The target is a DUF448 domain-containing protein from the Terrabacteria group.

Target sequence: MKPRKVPQRTCVGCRQVRAKRELVRVVRTPDGQVTVDTTGKLAGRGAYVCPDPNCLELAWKGRRLERALQHPVPDEVRQRLAEMLAAPAP

Starting nanobody, numbered sequentially along the chain: EVQLVESGGGLVQPGGSLTLSCAASGSTISGYYMAWYRQAPGKKRELVAGIFSPGITNYMDSVKGRFTISRDNAKNSVYLQMNSLRAEDTAVYYCAAMTFQGGGKQYWGQGTLVTVSS

Co-folded model of the target and the binder:
């Protein structure tokens, strides 16, 4: 029995390759909105970051999310990313 | 669906060691980010350590060098080796299996209490 191949993406913070669904996806949709994509299926340009506060800080300080999306990242999106990692609901 | 059951918590003196175990059932943990969180009384739950499917790990700064997370996909289990324990490590420890895409699924265990006291 072969193991199934798992899609992989690169974290913009630490630049390491991870399984796609282990990463947080931030997407710029075709209508120009930037949002966190928990489905993994929203249309648009995606950027990926580890669920690790250090990787989020690296991505934010270096404007790596903005560069990957070719669009500013609204503060509301930054706040939502921080909340997702700090206290996931039990 | 993934069910998680933690074990291995208990009372230990400062400087001591404990190994926490997390047994998963219902689905394989392959493809999940597996993590240990902890919550001390009156504090918010915080990430302690995480481990990605290929075995790459991350740790909060205060536990680096003292704690080691590992996974054994064949046993569908995750472990936290805790060494050089301090009173500040006292908390309920939770095992979690998470995806951040495909619906953003999160599965949590019931928690296991670790008390570090003289």
């Amino acid at each position: 029995m072969k193991p199934r191949k798992v899609p992989q993406r690169t974290c913009v913070g630490c630049r390491q390759v991870r399984a796609k669904r282990e990463l947080v996806r931030v997407v710029r949709t075709p209508d120009g909105q930037v949002t966190v994509d928990t489905t993994g299926k929203l249309a648009g340009r995606g950027a990926y970051v580890c669920p690790d506060p250090n990787c989020l800080e690296l991505a934010w300080k270096g404007r790596r999310l903005e560069r990957a999306l070719q669009h500013p990242v609204p503060d509301e999106v930054r706040q939502r990313l921080a909340e997702m990692l700090a206290a996931p609901a039990p | 669906e993934v069910q998680l059951v933690e074990s291995g918590g208990g009372l230990v003196q400062p400087g001591g060691s404990l190994t926490l175990s997390c047994a998963a059932s219902g689905s394989t943990i392959s493809g999940y980010y597996m993590a240990w969180y902890r919550q001390a009384p009156g504090k918010k739950r915080e990430l302690v350590a995480g481990i990605f499917s290929p075995g790459i790990t991350n740790y909060m700064d205060s536990v680096k060098g003292r704690f080691t997370i590992s996974r054994d996909n064949a046993k569908n289990s995750v472990y936290l080796q805790m060494n050089s324990l301090r009173a500040e490590d006292t908390a309920v420890y939770y095992c979690a299996a998470m995806t951040f895409q495909g619906g953003g699924k999160q599965y949590w265990g019931q928690g296991t209490l670790v008390t570090v006291s003289s």

All structures and outcomes described here are computed predictions, untested by experiment.

The first step is Y33R in the binder's CDR1, where the tyrosine rests against target E22 and P51. Next to the starting design, the variant is predicted to bind worse. It has no reliable pose, but a flat ring may suit the proline surface better than a flexible, charged chain.

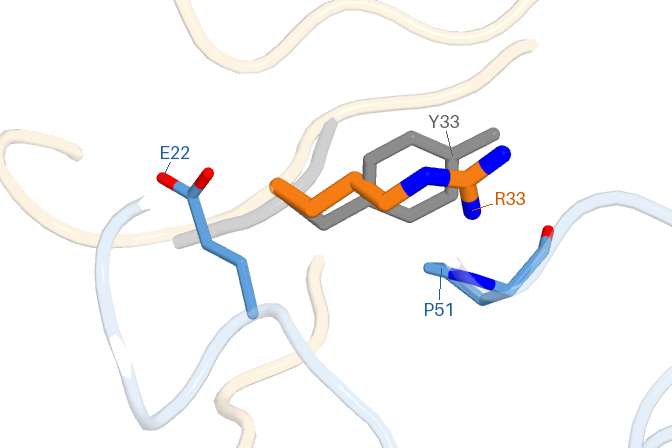
Y33R laid onto the earlier pose, with the old side chain gray, the new one orange and target E22 and P51 blue. Only one of the repeated predictions is pictured each time, with dashes for its possible hydrogen bonds; the text goes by what most predictions agree on, which may be fewer bonds.

F52W/Q106I enlarges a CDR2 ring lying against target R18, E22, C50 and P51, and replaces a CDR3 glutamine that grazes target P88 and A89. The pair presumably makes the binder inferior to the running best. The complex is uncertain, and neither substitution can be blamed alone.

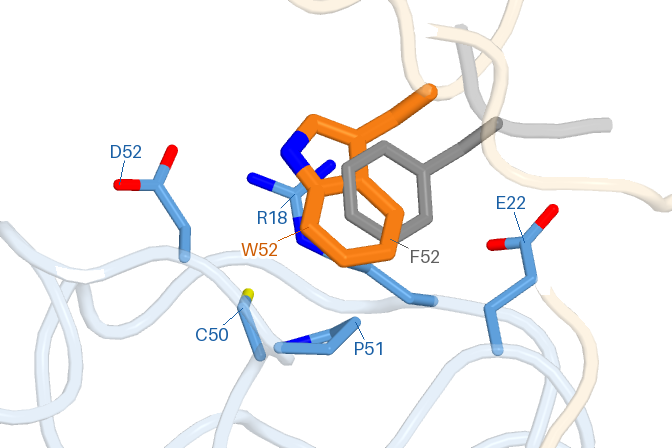
F52W with target R18, E22, C50, P51 and D52.

N58Y replaces a CDR2 asparagine in contact with target D52. Incorporating it is expected to reduce affinity. No dependable pose emerges, so a poor fit of the bulky ring beside the aspartate is only a possibility.

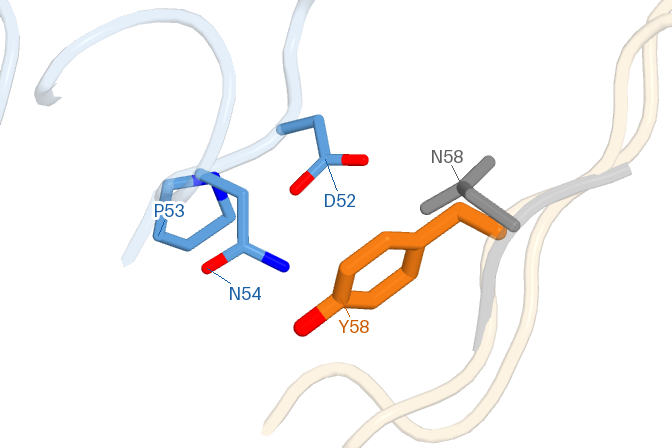
N58Y laid onto the earlier pose, with target D52, P53 and N54.

F52Q/G103Y changes the ring covering target R18, E22, C50 and P51, along with a CDR3 glycine whose backbone hydrogen-bonds to that of target T38. According to the prediction, the binder becomes worse at holding the target. Its placement is unresolved, and either the lost ring or the added bulk in CDR3 could be responsible.

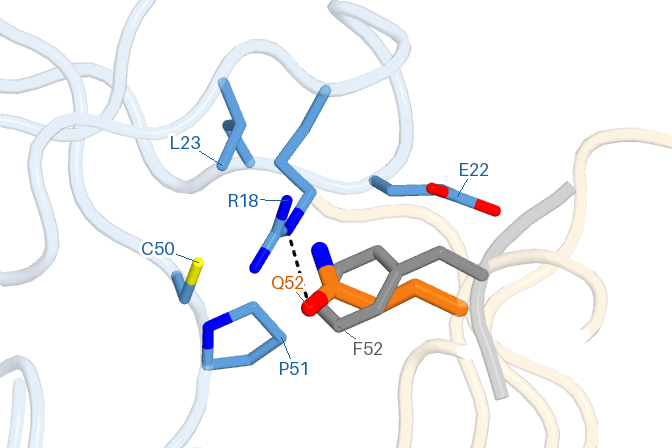
F52Q with target R18, E22, L23, C50 and P51.

T99N alters a CDR3 threonine that leans on target R21. Next to the running best, the variant binds worse in the prediction. Its contacts cannot be assigned, though threonine's methyl group may suit the arginine's hydrocarbon stem better than an amide does.

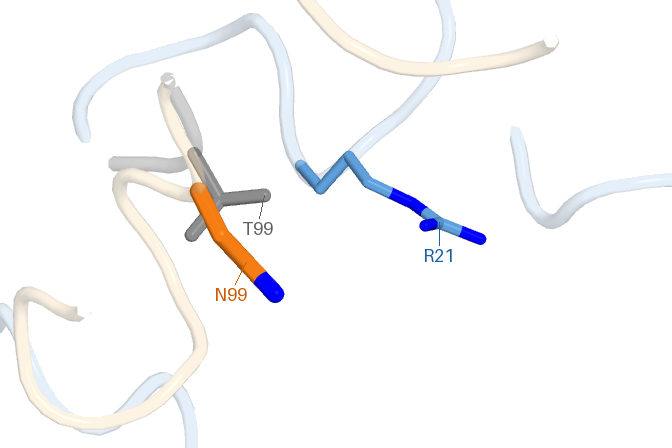
T99N with target R21.

Y33N puts a short amide in place of the binder tyrosine lying on target E22 and P51. This presumably leaves the binder inferior to the running best. The pose is unreliable, but the failure of both arginine and asparagine suggests that the aromatic ring matters.

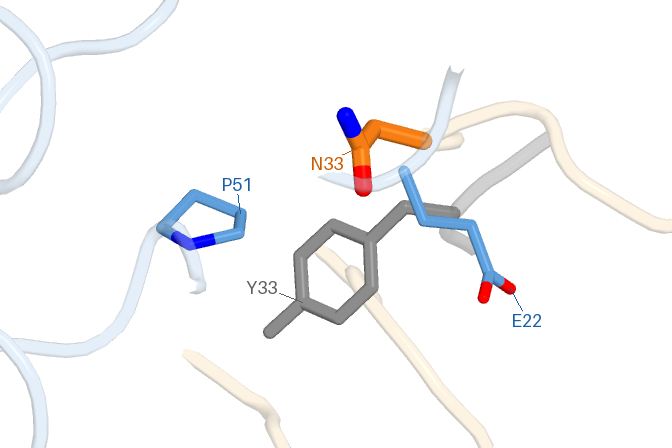
Y33N with target E22 and P51.

F52G removes the binder side chain that meets target R18, E22, C50 and P51. It is expected to leave affinity about the same, and is not carried forward. The glycine only brushes target R18 and E22, while binder I56 gains a backbone hydrogen bond to target R18 that may offset the lost packing.

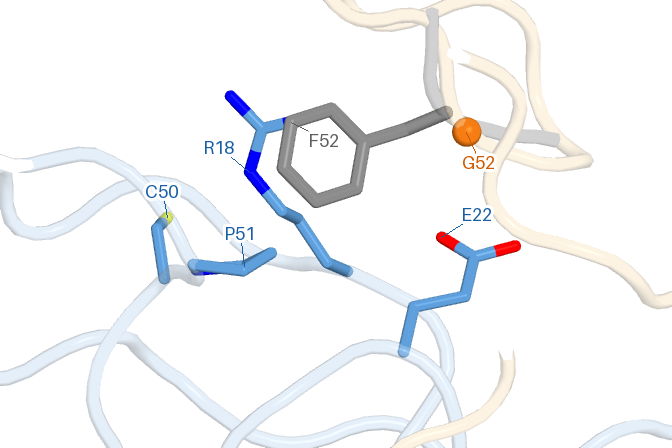
F52G with target R18, E22, C50 and P51.

F52S swaps the same ring, over the same target patch, for a small hydroxyl side chain. According to the prediction, it makes the binder worse at holding the target. Without a trustworthy pose, the contacts do not explain why serine fares worse than glycine.

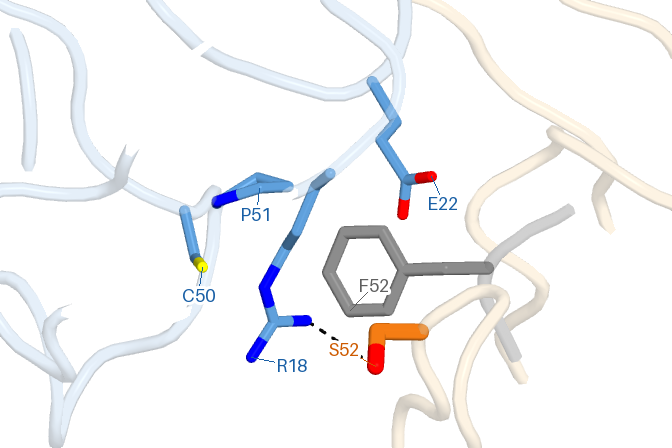
F52S with target R18, E22, C50 and P51.

Y32K/F52I replaces a CDR1 tyrosine that lightly touches target R21 and E22, and trades the binder's F52 ring for a branched aliphatic chain. Next to the running best, the variant is modelled as binding worse. It cannot be placed with confidence, and the two effects cannot be separated.

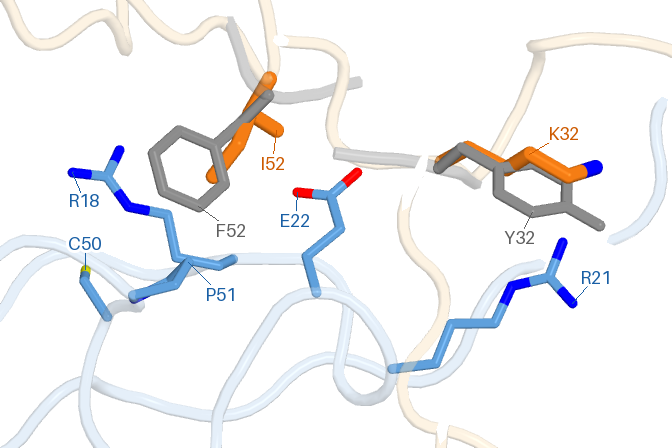
Y32K/F52I laid onto the earlier pose, with target R18, R21, E22, C50 and P51.

I56T changes a CDR2 isoleucine that sits against target R18. In predicted binding, it makes the binder far superior, and the variant becomes the running best. The threonine hydrogen-bonds to target R18. It keeps isoleucine's branched shape but adds a hydroxyl, probably a better partner for arginine than hydrocarbon alone.

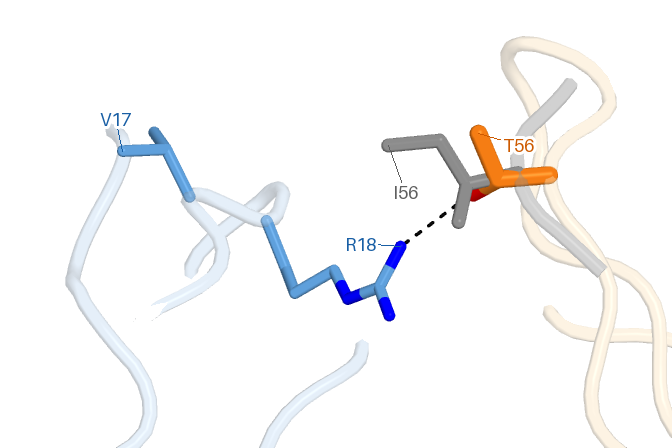
I56T with target V17 and R18.

F52L/T56I replaces the ring on target R18, E22, C50 and P51 with leucine, and reverts the threonine bonded to target R18. Incorporating the pair is expected to reduce affinity sharply. No reliable pose results. Undoing the previous gain could account for much of the loss, leaving leucine's share unknown.

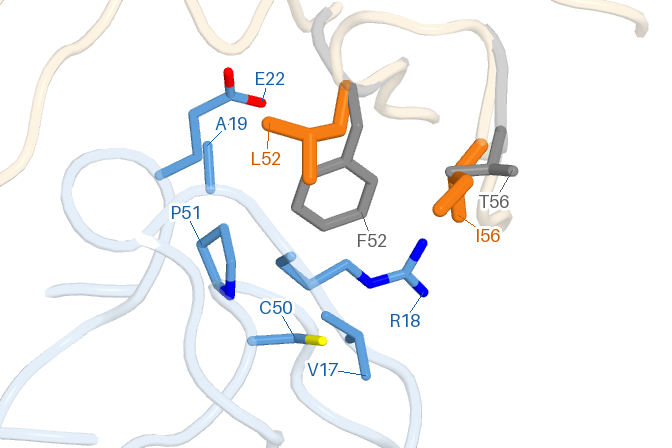
F52L/T56I laid onto the earlier pose, with target V17, R18, A19, E22, C50 and P51.

F100Y adds a hydroxyl to a CDR3 phenylalanine that nestles among target E22, L23, V24 and P51 and pairs its backbone with that of target R21. According to the prediction, the binder becomes far worse at holding the target. The tyrosine keeps the backbone bond and the contacts with target V24 and P51, but loses those with E22 and L23. The site probably lacks room or a polar partner for the hydroxyl.

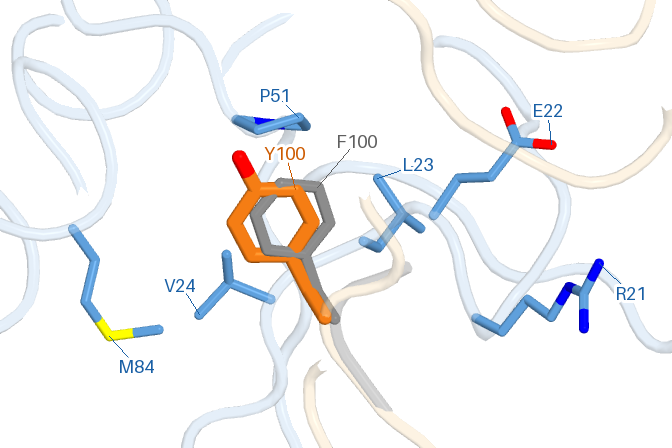
F100Y with target R21, E22, L23, V24, P51 and M84.

P54D/G104P changes a CDR2 proline with no consistent target contact and a CDR3 glycine bonded, backbone to backbone, to target T38. The variant is predicted to bind better than the running best and takes its place. Binder D54 forms a salt bridge with target R18, while binder P104, which has no amide hydrogen, rests on target T38 without the former bond. Binder G103 also loses its backbone bond to T38, and binder Q101 its packing against target R21. Charge pairing, a stiffer loop or both may outweigh these losses, but neither substitution is tested alone.

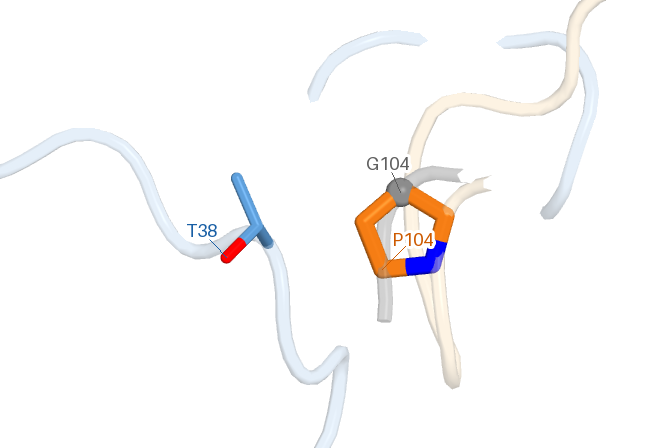
G104P with target T38.

G31S adds a side chain to a CDR1 glycine that now only skims target E22. The binder is presumably on par with the running best, which stays unchanged. The serine makes only glancing contact with target R21 and E22, probably too little to matter.

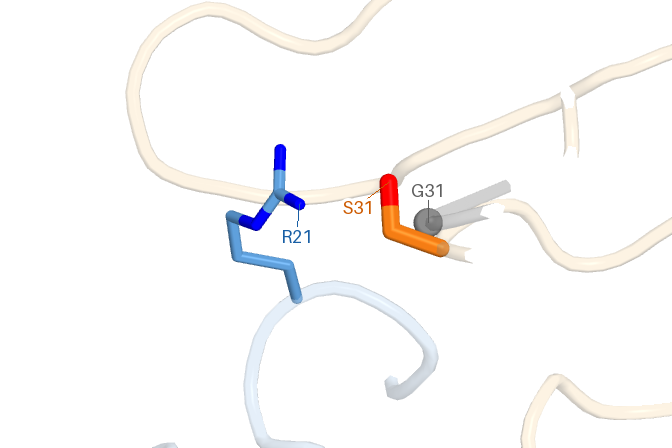
G31S with target R21.

F52G again strips the ring from target R18, E22, C50 and P51, this time in a binder carrying D54, T56 and P104. It is expected to reduce affinity greatly, and no dependable pose is found. The earlier tolerance of glycine thus appears to depend on the surrounding sequence, perhaps because the altered CDR2 can no longer compensate.

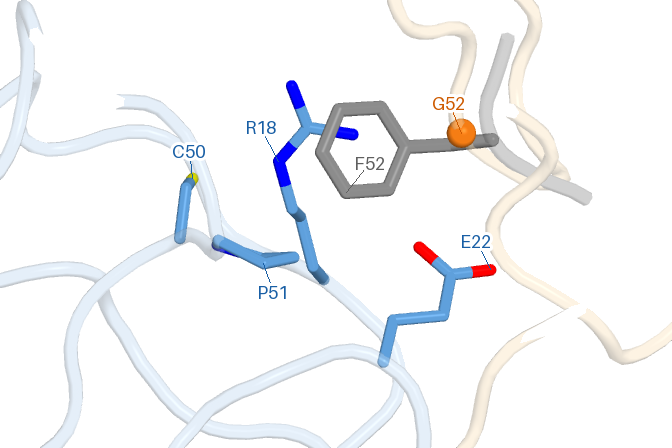
F52G with target R18, E22, C50 and P51.

F52Y/G103Q adds a hydroxyl to that ring and a side chain to a binder glycine now only just reaching target T38. According to the prediction, the pair makes the binder worse at holding the target. The tyrosine keeps the ring's contacts, whereas the glutamine finds no lasting partner. Binder Q101 shifts from target G40 to Y48, and binder Y37 gains a hydrogen bond to the backbone of target L85. A disturbed CDR3 or a poorly accommodated hydroxyl could explain the decline.

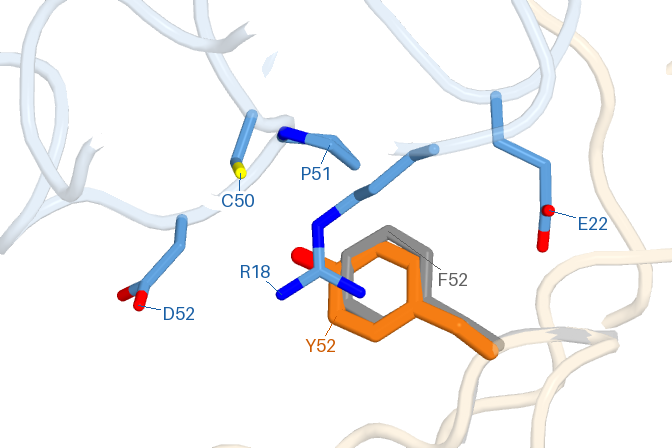
F52Y with target R18, E22, C50, P51 and D52.

F52A/T99N cuts the same ring back to a methyl group and replaces the binder threonine lying against target R21. Next to the running best, the variant is predicted to bind far worse. The asparagine still contacts R21, but the alanine scarcely reaches target R18 and E22. CDR3 rearranges: binder M98 meets target P88, and binder Q101 and G103 gain backbone bonds to target G40 and T38, respectively. Meanwhile, binder G102 loses its bond to target T39, and binder P104 its contact with T38. Lost ring packing is a plausible cause, although T99N is also unfavorable alone in the starting design.

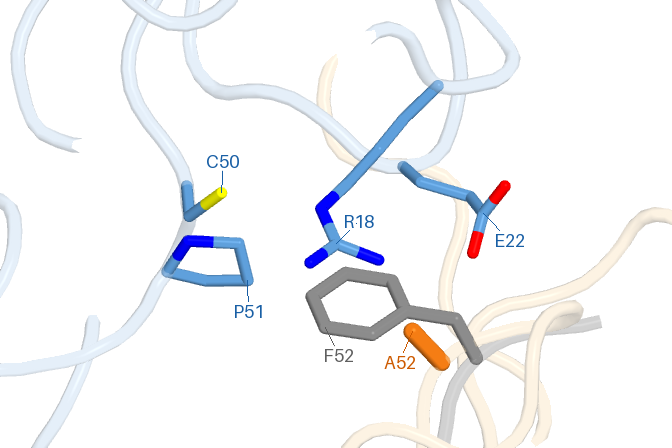
F52A with target R18, E22, C50 and P51.

The best design overall carries P54D/I56T/G104P. It is predicted to bind far better than the start, with moderate confidence in the modelled interface.

Its sequence is: EVQLVESGGGLVQPGGSLTLSCAASGSTISGYYMAWYRQAPGKKRELVAGIFSDGTTNYMDSVKGRFTISRDNAKNSVYLQMNSLRAEDTAVYYCAAMTFQGGPKQYWGQGTLVTVSS

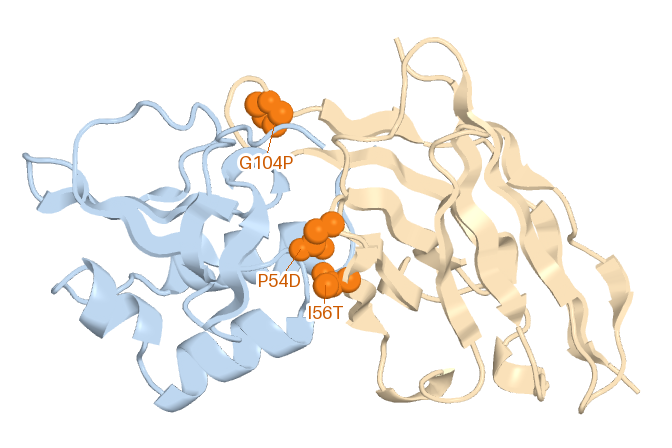
The final complex, with the target pale blue, the binder pale orange and the side chains that differ from the start as orange spheres.

The predictions favor a binder that covers target E22 and P51 with aromatic rings, supplied by Y33, F52 and F100, and offers polar partners to the nearby charges. Target R18 is best served by a small hydroxyl side chain at binder position 56, the clearest single gain. It also pairs with binder D54, which is favored jointly with P104 against target T38. Binder S53 hydrogen-bonds to target E22, binder Q101 and G102 engage the target backbone, and framework Y37 and W108 rest on target P88, although none of these positions is varied.

The predictions disfavor arginine or asparagine at binder position 33, tyrosine at 58, asparagine at 99 and especially an added hydroxyl at 100. Phenylalanine is the safest choice at 52, since glycine matches it only in the starting design. Glycine is likewise the cautious choice at 103, where larger residues lose, though only ever alongside another substitution.